Designing a nanobody against a Bacillota eL8/eL30 family protein

The target is a protein from Bacillota with a ribosomal protein eL8/eL30/eS12/Gadd45 domain. The site combines a beta strand, the loops at either end and a neighbouring helix. All structures and outcomes described here come from computation, and none has been measured.

Target sequence: MEGEKSSNSAGPAVVAGLREVTRGIKENRIKSVTIALNADEKLKNQLSSICLLNKIPMSYIRSKEELGQIMGLEVSCSVTGELK

Starting nanobody: QVQLVESGGGLVQAGGSLRLSCAVSGRTSSIAQMGWFRQAPGKEREFVATIIRSDGSTLYADSVKGRFTISRDTAKNMVFLQMNSLKIEDTALYYCAVSPVISLRPGYRPSIGTYWGQGTQVTVSS

Residues are numbered sequentially along each chain, without an antibody numbering scheme. The starting nanobody engages the target through its CDR3 loop. Its I102 forms a backbone hydrogen bond with target Y60, and its S103 hydrogen bonds to S59 on the same strand. Nanobody P100, V101 and I112 together cover a nonpolar patch of target P12, I61, I70 and M71. Each candidate is made from, and compared with, the best design so far, called the reference.

Candidate 1. What happens with S to N at position 103, R to K at 105, I to L at 112 and T to P at 114? Prediction: the modelled interaction gets weaker. These CDR3 mutations alter the hydrogen bond donor to target S59, the side chain resting on P57 and the one covering P12, I70 and M71. Nanobody T114 has no stable contact to lose. The candidate finds no reliable binding mode, and no single mutation can be blamed.

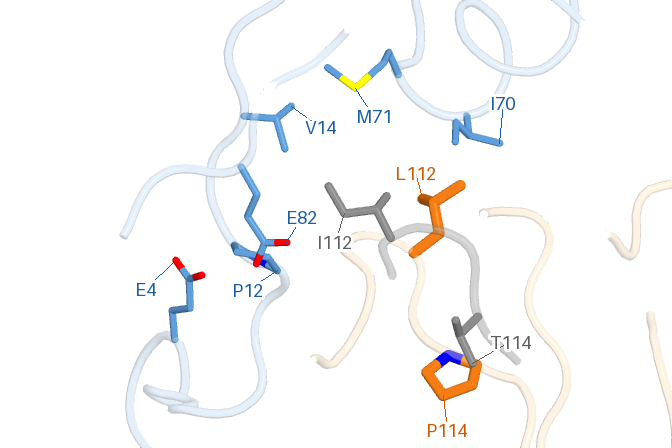
I to L at 112 and T to P at 114 near target P12, I70 and M71, with old side chains gray, new ones orange and target residues blue. Here and below, any dashes link polar atoms that lie close in one sampled model; the text counts only contacts that most of the models share.

Candidate 2. How does S to Y at position 103 fare alone? Prediction: it underperforms in silico. The serine hydrogen bonds to target S59, whereas the tyrosine variant cannot be placed with confidence. Tyrosine keeps a hydroxyl but holds it beyond a bulky ring, probably a poor match for so close a partner.

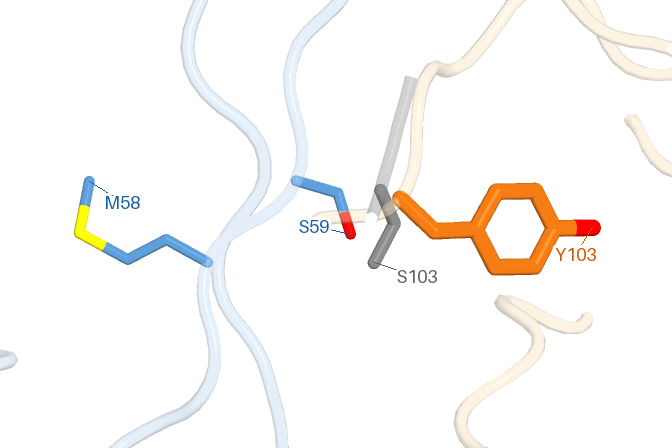
S to Y at 103, beside target M58 and S59.

Candidate 3. What about S to H at position 29, I to V at 102, G to S at 113 and T to A at 114? Prediction: the combination is harmful. In the reference, nanobody S29 in CDR1 grazes target R62, G113 grazes I70, and I102 pairs with Y60. The new complex is too uncertain to separate the effects.

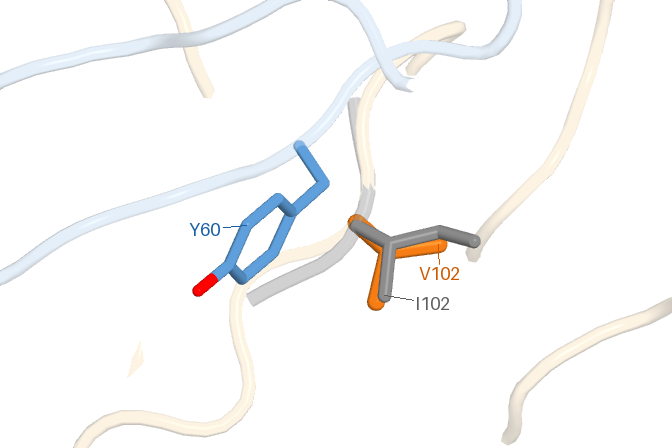
I to V at 102 near target Y60, with the variant overlaid on the earlier pose.

Candidate 4. What does I to L at position 102 do? Prediction: the modelled interaction weakens, and no dependable pose emerges. The original bond to target Y60 uses the backbone, but side chain shape could still matter. Isoleucine branches at its beta carbon, which favors an extended strand, while leucine branches farther out.

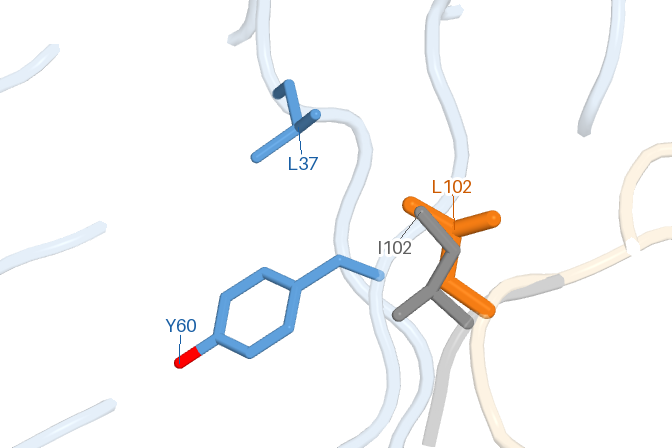
I to L at 102, with target L37 and Y60.

Candidate 5. How does P to R at position 110 compare? Prediction: it is harmful. This CDR3 proline makes no lasting contact with the target, so contacts do not explain why the arginine variant lacks a convincing pose. Proline's rigid ring may help shape the loop.

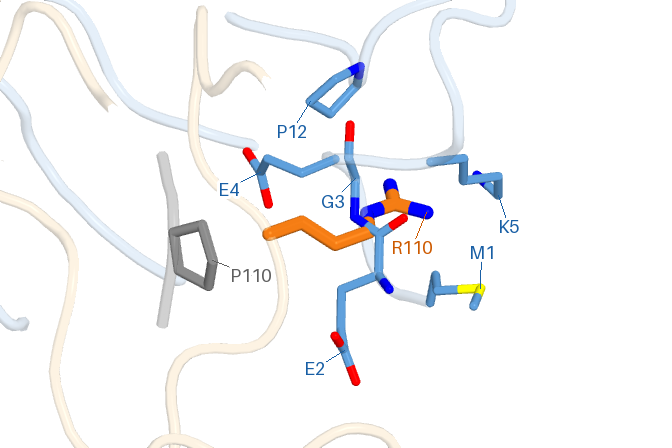
P to R at 110, overlaid on the earlier pose, near target M1 to K5 and P12.

Candidate 6. What follows from I to S at position 102? Prediction: the candidate underperforms in silico, with no trustworthy pose to show the bond to target Y60. Serine is small, polar and unbranched, so it may support strand pairing less well.

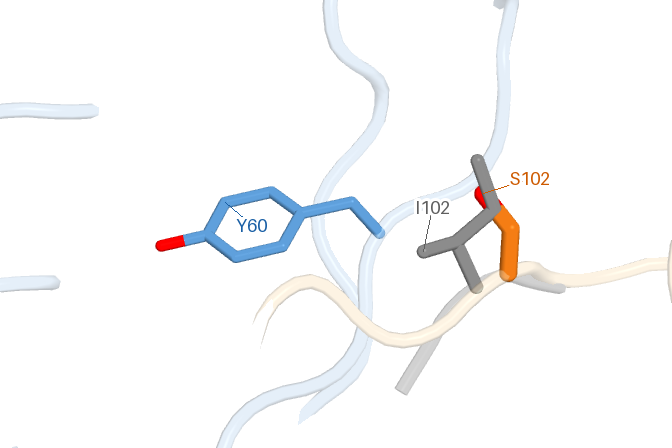
I to S at 102, next to target Y60.

Candidate 7. What is the effect of I to W at position 112? Prediction: a weaker modelled interaction. The isoleucine nestles against target P12, I70 and M71, while the tryptophan variant's placement is uncertain. A broad, rigid ring may not fit where the compact side chain does. The starting design is still the reference.

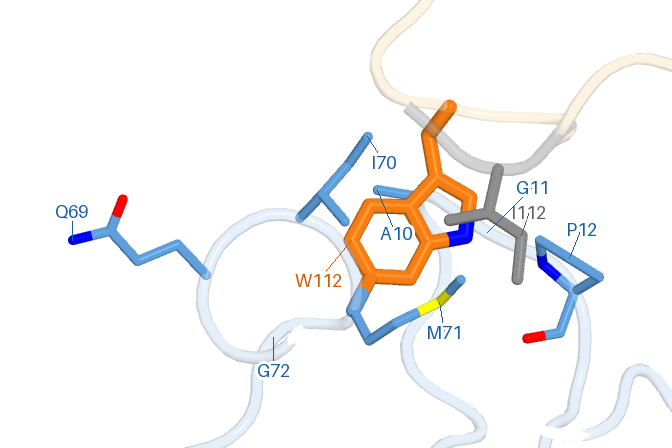
I to W at 112, among target residues including P12, I70 and M71.

Candidate 8. What happens with S to F at position 29, A to G at 32, V to I at 101 and L to I at 104? Prediction: the modelled interaction gets much stronger. The nanobody shifts, and its I104 makes a backbone hydrogen bond with target M58 and packs against M58 and Y60, where leucine had no stable contact. Its I101 extends from target I61 to T34 and S59. F29 only brushes target E66 and I70, and G32 stays out of contact. Nanobody S30 also gains hydrogen bonds to target R62 and E66, and S111 to E82. Longer strand pairing plausibly helps, though this candidate isolates no mutation. All four carry forward in the new reference.

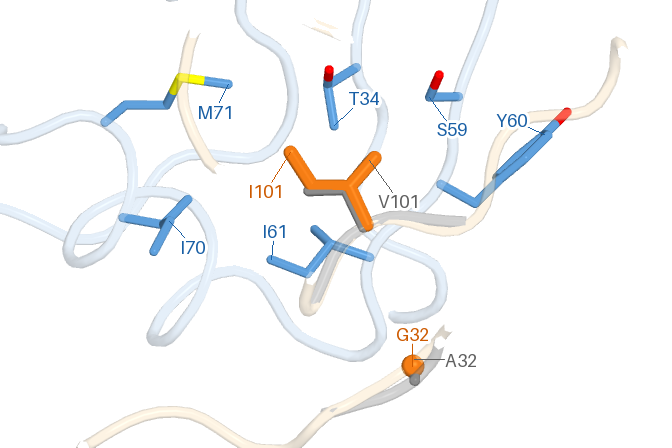
V to I at 101 and A to G at 32, with target T34, S59, Y60, I61, I70 and M71.

Candidate 9. How does I to R at position 102 fare? Prediction: it is very harmful. A pose paired with target Y60 gives way to no reliable pose at all. Arginine is long, charged and lacks a beta branch, any of which could unsettle the pairing.

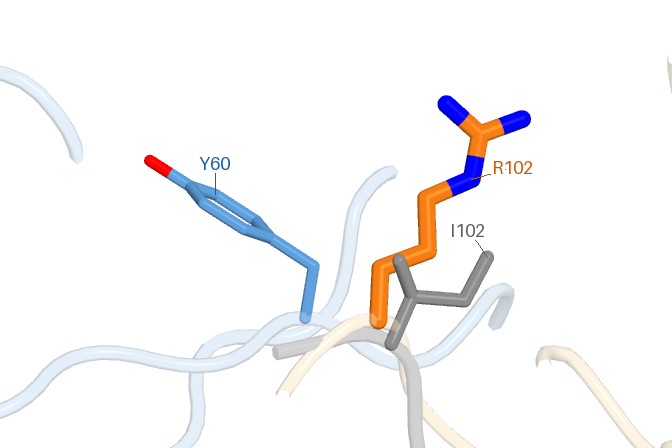
I to R at 102 near target Y60, with the variant overlaid on the earlier pose.

Candidate 10. What does R to G at position 105 do? Prediction: it outperforms the reference in silico. The arginine's contact with target P57 disappears, but nanobody R109 now lies against that proline. Nanobody I102 gains packing on target Y60 and I104 on S59, although S111 loses its bond to E82. Glycine may give the loop room or flexibility to settle along the strand. This becomes the reference.

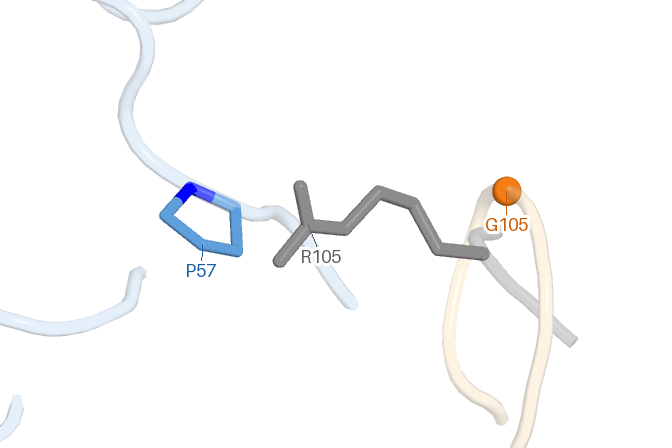
R to G at 105, beside target P57.

Candidate 11. What about F to D at position 29? Prediction: the modelled interaction gets much weaker. Phenylalanine only skims target E66, whereas aspartate forms a salt bridge and a backbone hydrogen bond with R62. Despite this and other new contacts, nanobody S30 loses its backbone bond to E66, and I104 its packing on M58 and S59. The attractive charge pair seems to come at the expense of the wider fit.

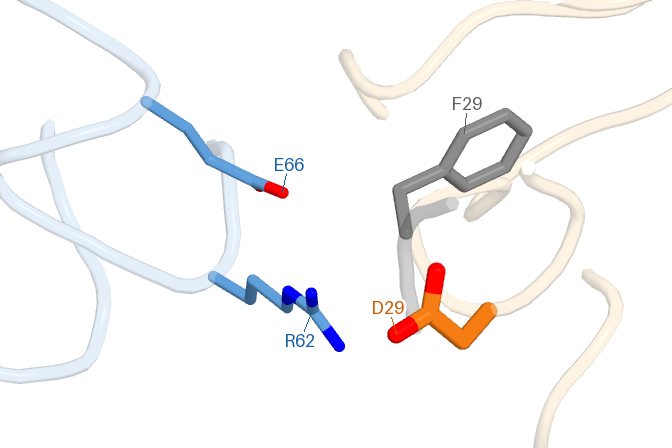
F to D at 29, with target R62 and E66.

Candidate 12. How does R to W at position 109 compare? Prediction: it underperforms badly in silico. Arginine lies along target P57 and hydrogen bonds to S59 and the M58 backbone, a job suited to a long chain with a polar tip. Tryptophan keeps none of this. Nanobody S30 and I112 also lose backbone bonds to target E66 and E82, and new contacts from I31 and Y108 apparently cannot compensate.

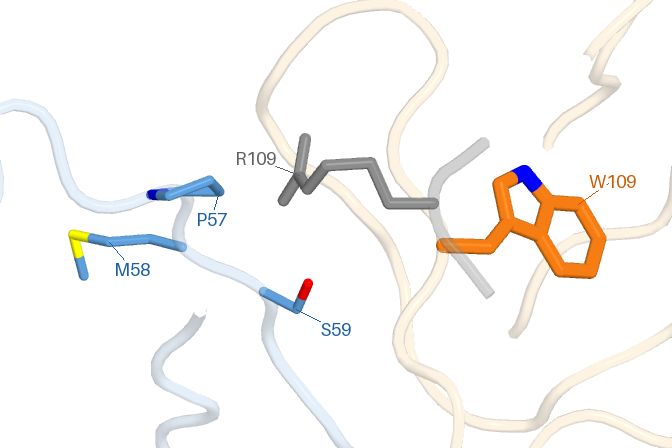
R to W at 109, with target P57, M58 and S59.

Candidate 13. What happens with I to L at position 104, the starting residue? Prediction: it is very harmful. Isoleucine pairs with the target M58 backbone and packs along M58, S59 and Y60, but leucine holds no contact. The pose moves, and nanobody R109 lets go of the strand, although S103 regains its bond to target S59. This isolates one mutation from candidate 8 and suggests that beta branching matters here too.

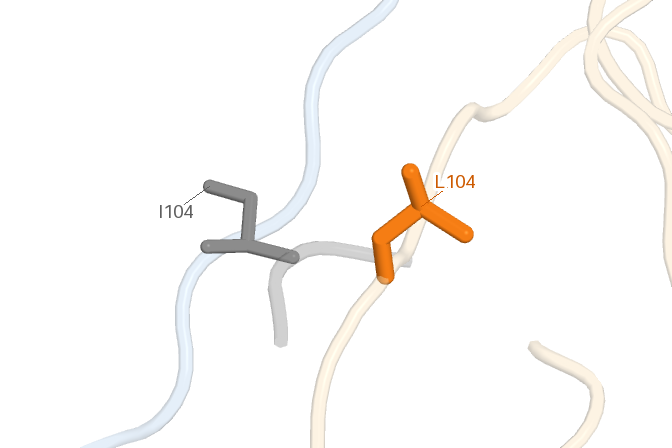
I to L at 104, with the old binder overlaid on the new pose and no target residue near enough to draw.

Candidate 14. What comes of F to D at position 29, I to V at 102, S to T at 103 and Y to H at 115? Prediction: a much weaker modelled interaction. Nanobody D29 bonds to target R62, T103 bonds to S59, and V102 preserves the contacts with Y60. However, H115 gives up tyrosine's packing on target I70, I104 detaches from M58, and S30 loses its backbone bond to E66. Aspartate at 29 already fares poorly alone, but the others may contribute.

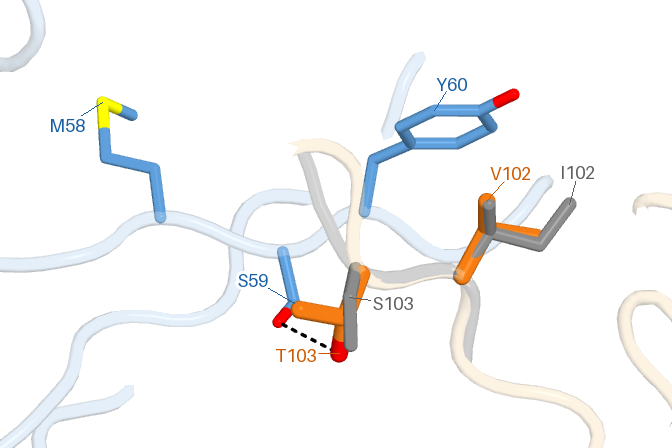
I to V at 102 and S to T at 103, along target M58, S59 and Y60.

Candidate 15. What does R to Y at position 109 do? Prediction: the candidate underperforms by a wide margin, with no credible pose. Like tryptophan, tyrosine probably lacks the flexible reach and multiple hydrogen bond donors that arginine brings to target P57, M58 and S59.

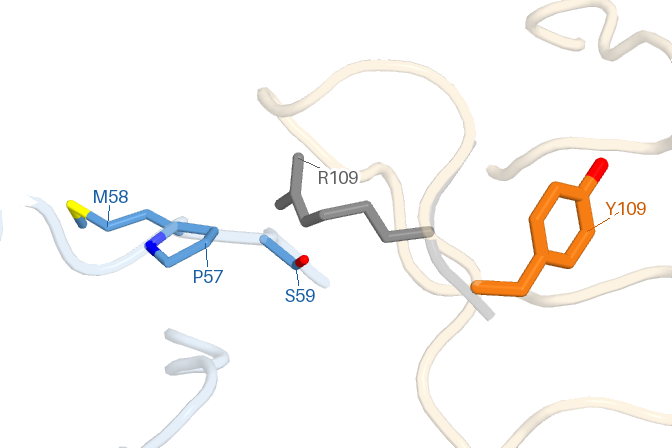
R to Y at 109, with target P57, M58 and S59.

Candidate 16. How about S to T at position 30, P to L at 100, I to V at 102 and I to Y at 112? Prediction: the set is harmful. Nanobody T30 loses the backbone bond to target E66, and L100 trades I70 for E66. Y112 packs on target V14 and I70, abandoning isoleucine's hold on A13, M71 and E82. V102 keeps its contacts, and nanobody I101 gains target I70 as Y115 loses it. The lost backbone bonds may matter, but the mutations cannot be judged separately.

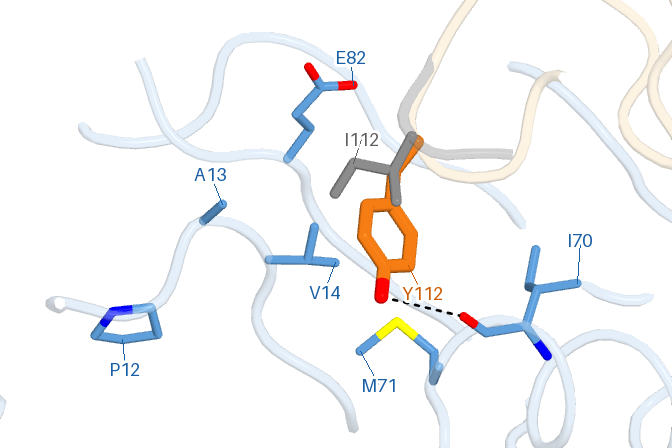
I to Y at 112, with target P12, A13, V14, I70, M71 and E82.

Candidate 17. What is the effect of I to M at position 102? Prediction: the modelled interaction weakens sharply. Methionine keeps the bond and packing with target Y60 and even reaches I61, but nanobody R109 loses P57, M58 and S59. The longer, unbranched side chain may change how the rest of the loop sits.

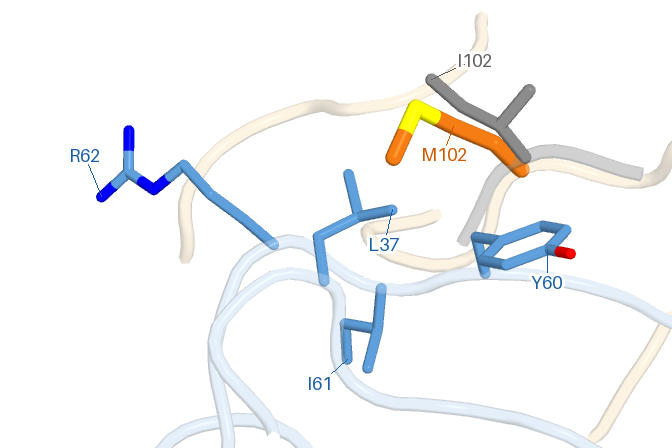
M replacing I at 102, with target L37, Y60, I61 and R62.

Candidate 18. How does G to S at position 113 fare alone? Prediction: it is very harmful. Glycine grazes target I70, and serine grazes both I70 and M71, while nanobody Y115 loses its packing on I70. Even a small side chain may crowd this spot or restrict a backbone shape that glycine allows.

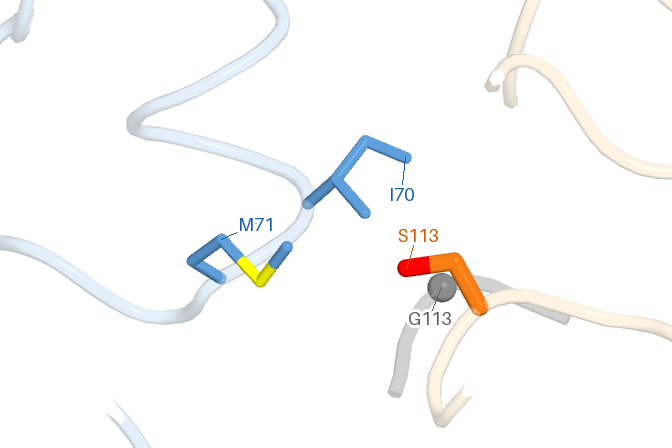
G to S at 113, beside target I70 and M71.

Candidate 19. What does I to V at position 102 do alone? Prediction: it is helpful. Valine makes the same backbone bond and packing with target Y60, so those contacts do not explain the gain. It may fit more easily by keeping the beta branch with less bulk. Its appearance in candidates 3, 14 and 16 shows how a combination can hide a useful mutation. This becomes the reference.

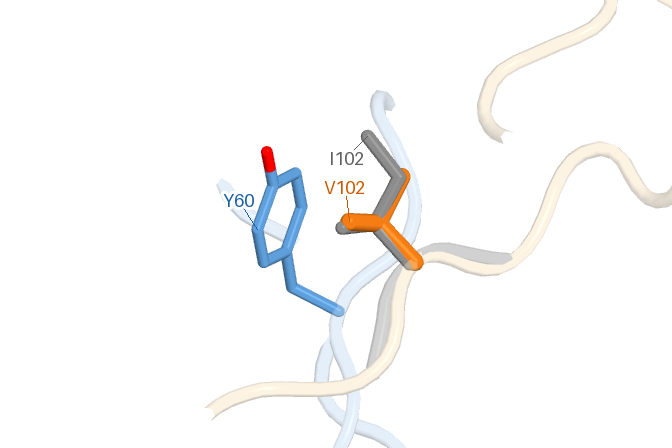
I to V at 102, next to target Y60.

Candidate 19 is the best design overall, with a confidently modelled interface and a predicted interaction far stronger than at the start. It carries the four mutations of candidate 8, plus R to G at position 105 and I to V at 102.

Final nanobody: QVQLVESGGGLVQAGGSLRLSCAVSGRTFSIGQMGWFRQAPGKEREFVATIIRSDGSTLYADSVKGRFTISRDTAKNMVFLQMNSLKIEDTALYYCAVSPIVSIGPGYRPSIGTYWGQGTQVTVSS

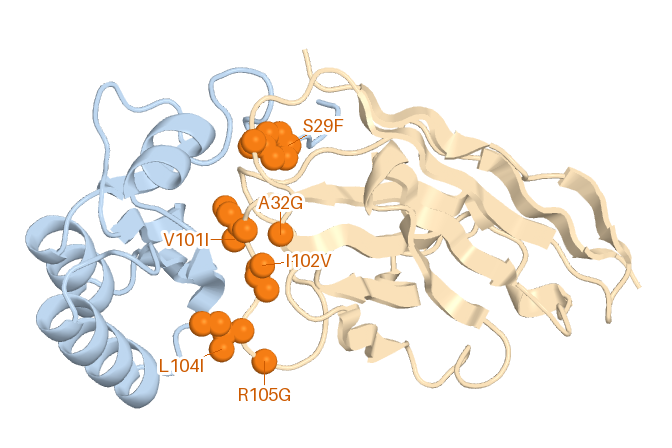
The final complex, with the target pale blue, the binder pale orange and side chains that differ from the start as orange spheres.

What does this target want from a binder? The predictions favor a CDR3 that pairs backbone to backbone with target Y60 and M58, using beta-branched nonpolar residues: valine at nanobody position 102 and isoleucine at 104. They favor arginine at 109 to lie on target P57 and hydrogen bond to M58 and S59, with glycine nearby at 105.

Around that strand, the favored design relies on close packing. Nanobody P100 and I101 cover target I61, reaching I70 and T34 respectively, and Y115 also rests on I70. Nanobody I112 fits against target P12, V14 and M71 and makes a backbone bond to E82. From CDR1, the small polar S30 hydrogen bonds to target R62 and E66.

The predictions disfavor residues without a beta branch at nanobody position 102, leucine at 104, aromatic rings at 109 and serine at 113. Tyrosine at 103, arginine at 110 and tryptophan at 112 also fare poorly in the starting design. Aspartate at 29 is best avoided despite its salt bridge, since the models favor keeping the whole loop seated along the target's strand over adding one appealing contact.